Mutational analysis of a minibinder against a PadR family regulator

The starting design was a 93-residue minibinder set against a bacterial PadR family transcriptional regulator. The structures and binding changes described here were computed, by a model that scores predicted interfaces, rather than measured.

Target sequence: MGSDERGWTGAEAWIFLSIGDAAGTGGAPLDKVIAAADSNNHAIPTVDEFSSAVGQLVGAGLVIGSPDRYSLTEAGEKLFKEINSVRRGHITRFLDTLDKWRTRPPSRAAAVAWVVDPQQFHRAWELYHKWFEAWFARHKKRDRNDRSL

Starting design: MSREEAKKDPELQKLADRAMKLAEKKLKKMSVDDLFSKENFPYKRKRHPFTEEKMEIVREIAKKMGGDIYEALDYLYEQMGPEGMKVFIDFPL

Computed backbone of the complex, before any changes:
């Protein structure tokens, strides 16, 4: 019996919150989920970490989608709204969510085997990276007072 | 102090300006690849992801707001946005 050996981890909380942040009403492509994950944790999840977390979240009935389009279920949206009903800023919301997630009852349903092709994950990361390159170039080339003539 | 009050506090604005200047200085020294090369660690990493100069600013903001350092980081996140905050933080939280 391994039912209690896989309680919730911080990875599931991180990825859940990031899907919630990215999805809106129509779901989110993987690159938007990766960007939200980076915003929450200032890190890019590994493909294995992401896949494992999504498998747990799908199994628990909190997340639905395909490998390149992610949404919260009705139950997931309810939990996300509860998280956001507490008056927290962006950083403290994430840390509070991590702490509380670890004490959640284990899921009654088994994790779903969720597989994301590593090349598909890398392409999504490249889209986010290109977006950040554009942002970075604009701000690195802001020159009004940085380059006295 | 509430977040709305913090937005209007001139002493907090000066501290935020100092933090933004440190982020700008870092931004001028690095590539995007450097920024994305940070290793991903478990969510329970060390809680001091900043140089001493940055930590001094963060602690002073926290003191003036009457909160902890993470509430000060919430304030800075509002001032910098997610991209600016990514530059300001030296490694993942």

The binder's helix 2 and the following loop, including Phe36, lay against the aromatic-rich target helix spanning Trp125 to Lys140. In binder helix 4, Asp74 hydrogen-bonded to the target backbone from Gly89 to Thr92. Helix 5 lay between these patches, its Lys86 forming a salt bridge with target Asp38.

1. Lys28Ser/Tyr77Phe/Pro92Phe ranked about level with the starting design, which remained the current lead. Without its hydroxyl, binder residue 77 lost the hydrogen bond to target Ser39 but still rested on target His90. Phe92 gave up the proline's contacts with target His42 and Ala43, and Ser28 found no stable partner. The pose shifted, and the lost interactions appeared dispensable.

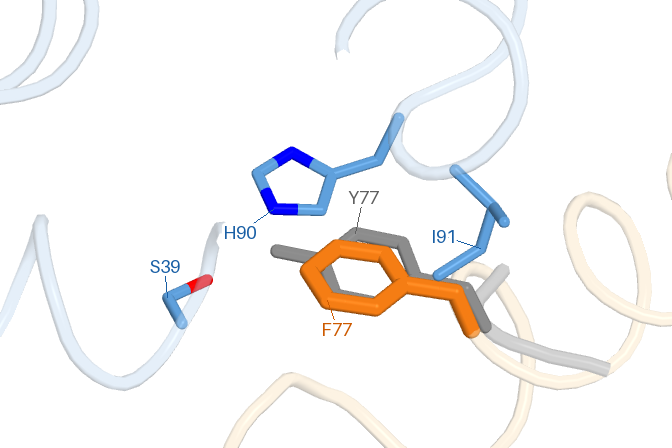
Tyr77Phe beside target Ser39, His90 and Ile91, with the old side chain in gray, the new one in orange and target residues in blue. Only one of the repeated predictions is pictured each time, with dashes for its possible hydrogen bonds; the text goes by what most predictions agree on, which may be fewer bonds.

2. Phe36Thr/Asp74Glu/Glu83Phe was a far poorer predicted binder. Phe36 had nestled among target Ile44, Trp125, Tyr128, His129 and Phe132, whereas the small threonine touched only Glu133. In the shifted pose, the longer Glu74 kept some backbone hydrogen bonds but lost those to target Gly89 and the Thr92 side chain. Phe83 added contact with target Tyr128, but this presumably could not offset the other disruptions.

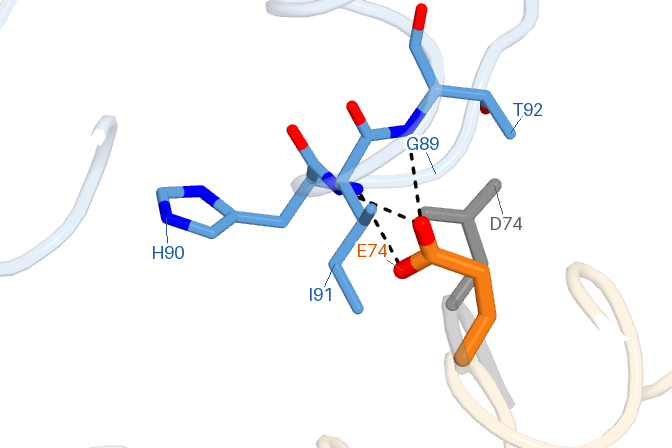
Asp74Glu with target Gly89, His90, Ile91 and Thr92.

3. Glu24Pro/Leu73Asp was markedly inferior by the score and could not be placed reliably on the target. Binder Leu73 had lain against target Ile91, a nonpolar neighbour ill suited to a carboxylate. Glu24 had only grazed target Asp146, but proline could have distorted binder helix 2. Either mutation might have been responsible.

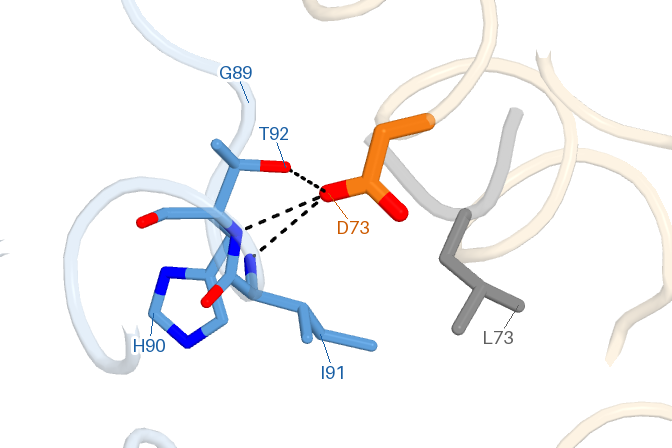
Leu73Asp alongside the target segment from Gly89 to Thr92.

4. Lys28Gln/Tyr77Leu/Leu93Arg left predicted binding essentially unchanged and was not retained. Gln28 reached target Lys140 and hydrogen-bonded to Asp143, while Leu77 exchanged the bond to target Ser39 for contact with Ile91. Arg93 abandoned the leucine's contacts with target His42 and Ile91, and Asp74 lost its bond to target Gly89 as the pose moved. Gains and losses may have cancelled.

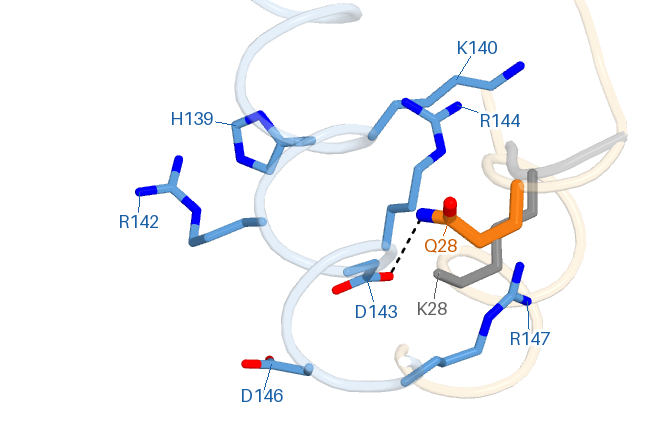
Lys28Gln among target residues including Lys140, Asp143 and Arg147.

5. With Glu24Asp/Lys44Val/Leu73Phe, the modelled interaction got weaker. Asp24 hydrogen-bonded to target His139 but sat near the like charge of Asp143, and the altered pose also brought binder Asp90 close to target Asp38. Phe73 still touched target Ile91, and binder residue 44 had no lasting contact before or after. Repulsion between carboxylates was a plausible cause.

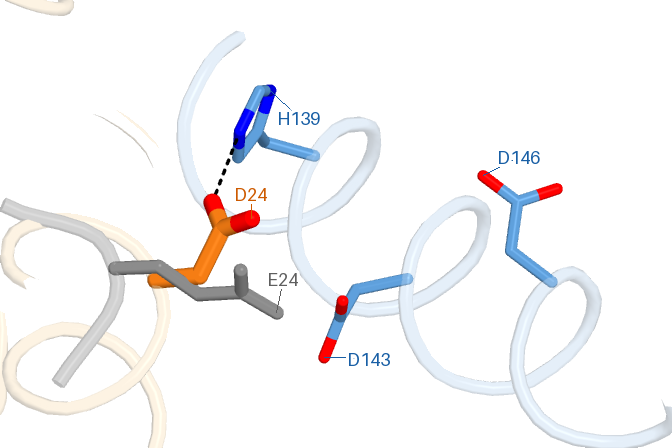
Glu24Asp near target His139, Asp143 and Asp146.

6. Leu27Ser/Lys86Ala was predicted to diminish binding sharply. In binder helix 2, serine kept the leucine's contact with target Phe136 but no longer reached His139. In helix 5, alanine removed both the salt bridge to target Asp38 and the packing against Phe132, and the pose shifted. Nonpolar surface and charge pairing were lost together, so their contributions could not be separated.

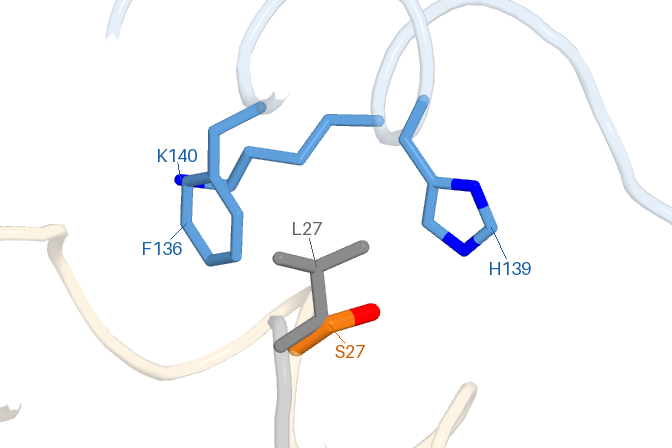
Leu27Ser facing target Phe136, His139 and Lys140.

7. Leu73Phe/Asp74Tyr ranked far lower, and its binding position was too uncertain to assign contacts. Phe73 had been accommodated in variant 5, so suspicion fell mainly on Tyr74. Aspartate suits the start of a helix, such as that at target His90, because it can accept hydrogen bonds from exposed backbone amides. A bulky phenol probably could not take over that role.

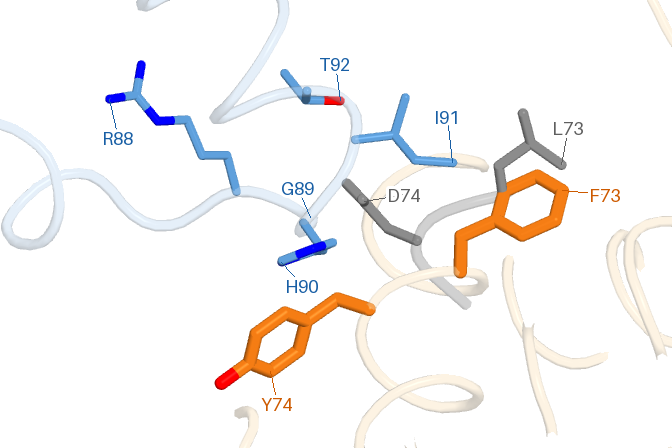
Asp74Tyr and Leu73Phe next to target Arg88 through Thr92.

8. Glu71Arg/Tyr77Leu/Leu93Trp was much inferior to the current lead by the score. Arg71, like the glutamate, merely brushed target Thr92, and Leu77 made the same contacts as in variant 4, where it had been tolerated. At the binder's C-terminus, Trp93 added target Asn41 to its neighbours His42 and Ile91. Binder Leu73 and Asp74 lost packing on target Ile91 and Thr92, respectively, but these changes did not explain so large a decline.

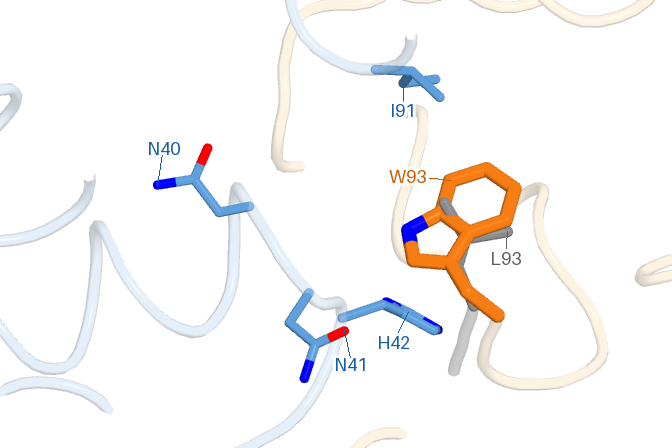
Leu93Trp with target Asn40, Asn41, His42 and Ile91.

9. Asn40Ser/Tyr43Leu made no appreciable difference to the ranking, and the starting design stayed in the lead. Both mutations lay in the binder loop beyond Phe36, at positions that had hardly engaged the target. Ser40 now touched target Thr46 and Leu43 met target Leu98, contacts that seemed too peripheral to matter.

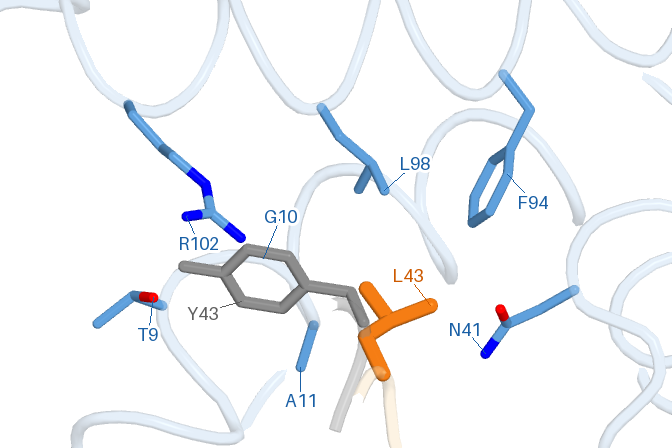
Tyr43Leu near target residues including Gly10, Ala11, Phe94 and Leu98.

10. Met30Gln/Leu35Arg/Phe36Leu greatly weakened the modelled interaction, and no dependable pose emerged. Binder Met30 had bonded to target Lys140 through its backbone, which glutamine could in principle also do. The other mutations put a charge where Leu35 had covered target Phe132 and removed the ring of Phe36 from its aromatic surroundings, making them the likelier causes.

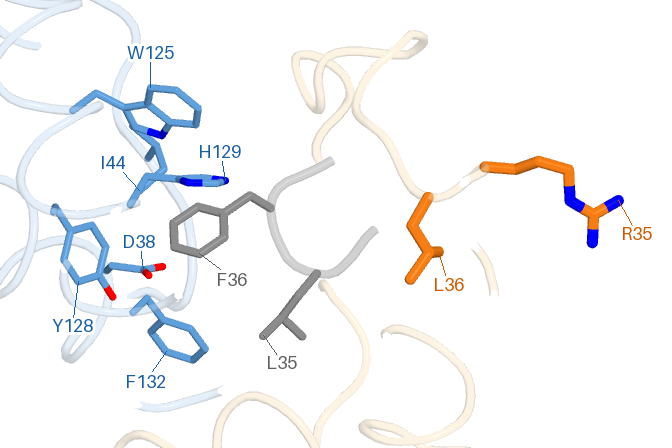
Phe36Leu and Leu35Arg laid onto the earlier design's pose, with target residues including Ile44, Trp125, Tyr128 and Phe132.

11. Tyr77Trp/Pro82His/Gly84Tyr was a better predicted binder and became the current lead. The proline and glycine of binder helix 5 had scarcely reached the target. His82 now lay against target Asp38 and Ser39 and hydrogen-bonded to Tyr128, while Tyr84 packed against target Trp135 and His139 and hydrogen-bonded to the latter. Trp77 kept contact with target His90 but not the Ser39 bond, and the pose shifted. Filling unused space with polar rings probably helped, although no mutation was tested alone.

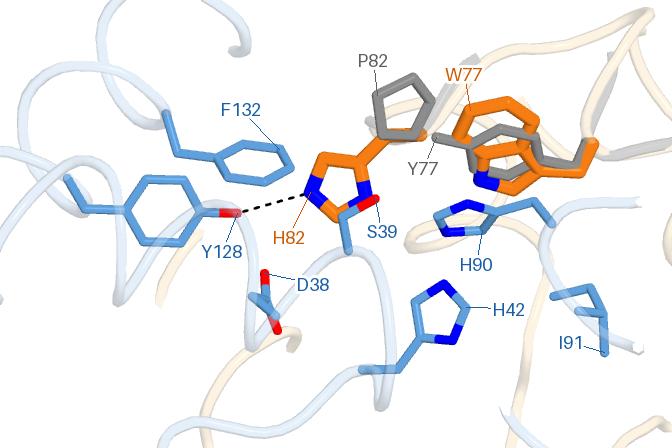
Pro82His and Tyr77Trp with target residues including Asp38, Ser39, His90 and Tyr128.

12. Phe36Thr/Trp77Phe/Tyr84Ser ranked below the new lead. Thr36 touched only target Trp125, leaving the rest of the aromatic cluster, and Ser84 lost both the packing and the hydrogen bond at target His139. Phe77 preserved contact with target His90, while binder Lys28 approached the like charge of target Arg147. The result was consistent with a need for large rings at binder position 36, position 84 or both.

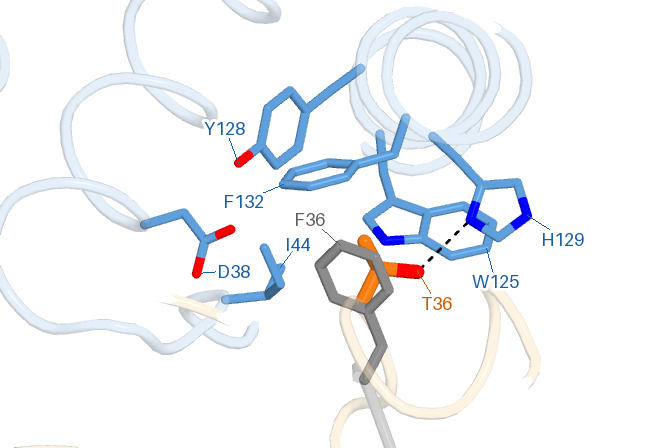
Phe36Thr amid target residues including Ile44, Trp125, Tyr128, His129 and Phe132.

13. Pro42Ser/Phe91Tyr was predicted to boost binding, and both mutations were carried into the current lead. Binder residue 91 had no persistent contact in either form. Ser42, unlike the proline, formed a backbone-to-backbone hydrogen bond with target Ile44, as did binder Asn40. Binder Phe41 also settled against target Trp125, and the backbone of binder Tyr43 bonded to target Glu49. Replacing proline supplies an amide hydrogen and frees the backbone, which may have let this loop pair with the target.

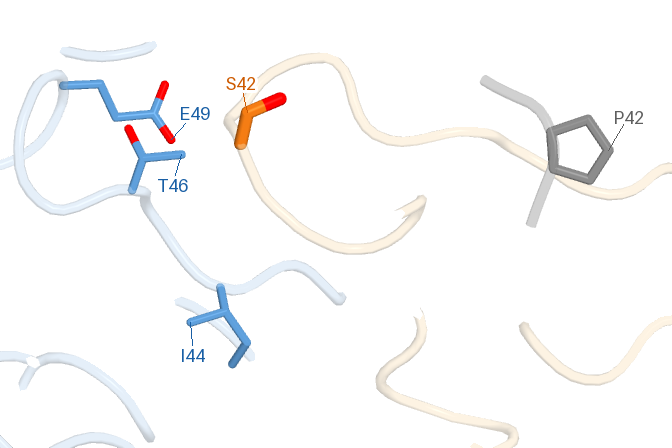
Pro42Ser beside target Ile44, Thr46 and Glu49, with the old binder laid onto the new pose.

14. Leu27Ile/Lys28Glu/Ile89Tyr scored on a par with the current lead and was not adopted. Ile27 stayed against target Trp135 and Phe136, trading His139 for Lys140, and Tyr89 kept the isoleucine's contact with target His42. Glu28 formed a salt bridge with target Arg144, but the one between binder Glu24 and target Arg147 disappeared, perhaps cancelling the gain.

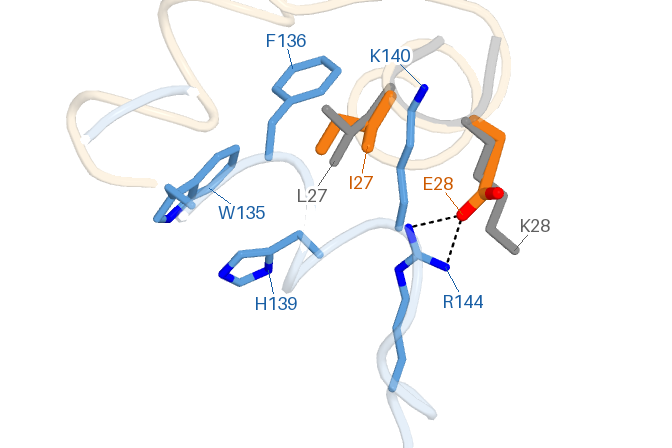
Leu27Ile and Lys28Glu with target Trp135, Phe136, His139, Lys140 and Arg144.

15. Lys28Trp/Asp74Leu was a much poorer predicted binder. Leu74 touched target Thr92 but made none of the aspartate's hydrogen bonds. Trp28 rested on target Asp143, while binder Glu24 lost its salt bridge to target Arg147 and Tyr84 its bond to target His139. Since other replacements of Lys28 had been tolerated, the loss of Asp74 was the likelier main cause, though tryptophan's bulk may have contributed.

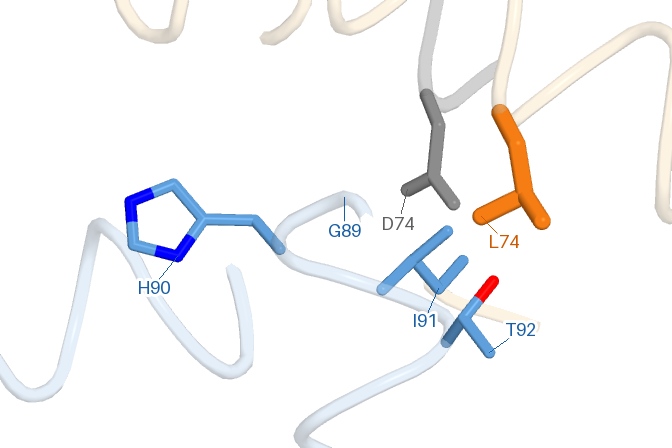
Asp74Leu opposite target Gly89, His90, Ile91 and Thr92.

The best design overall was variant 13, carrying Pro42Ser/Tyr77Trp/Pro82His/Gly84Tyr/Phe91Tyr. It ranked above the starting design, and its interface was predicted with confidence.

Final design: MSREEAKKDPELQKLADRAMKLAEKKLKKMSVDDLFSKENFSYKRKRHPFTEEKMEIVREIAKKMGGDIYEALDYLWEQMGHEYMKVFIDYPL

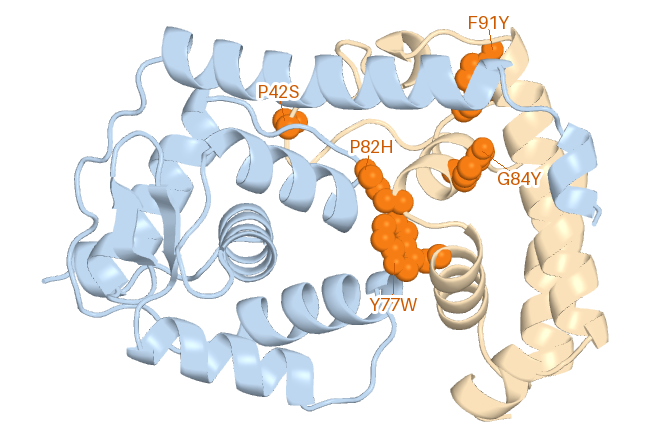
The whole final complex, with the target in pale blue, the binder in pale orange and side chains that differ from the start as orange spheres.

For this target, the predictions favored an aspartate at binder position 74, bonded to the target backbone from Gly89 to Thr92, and a phenylalanine at 36, set among target Ile44, Trp125, Tyr128, His129 and Phe132. Every variant replacing either ranked lower, although always alongside other mutations. They also favored nonpolar side chains at binder positions 27 and 35 against the target's aromatic helix, and a lysine at 86 opposite target Asp38. The gains came with polar rings at binder positions 82 and 84, reaching target Tyr128 and His139, and with a serine at 42 whose backbone could pair with target Ile44. Binder positions 28, 77 and 89 appeared more permissive. The predictions argued against shrinking the hydrophobic anchors, putting charges on nonpolar patches, introducing proline into helix 2, and bringing carboxylates near target Asp38 or Asp143.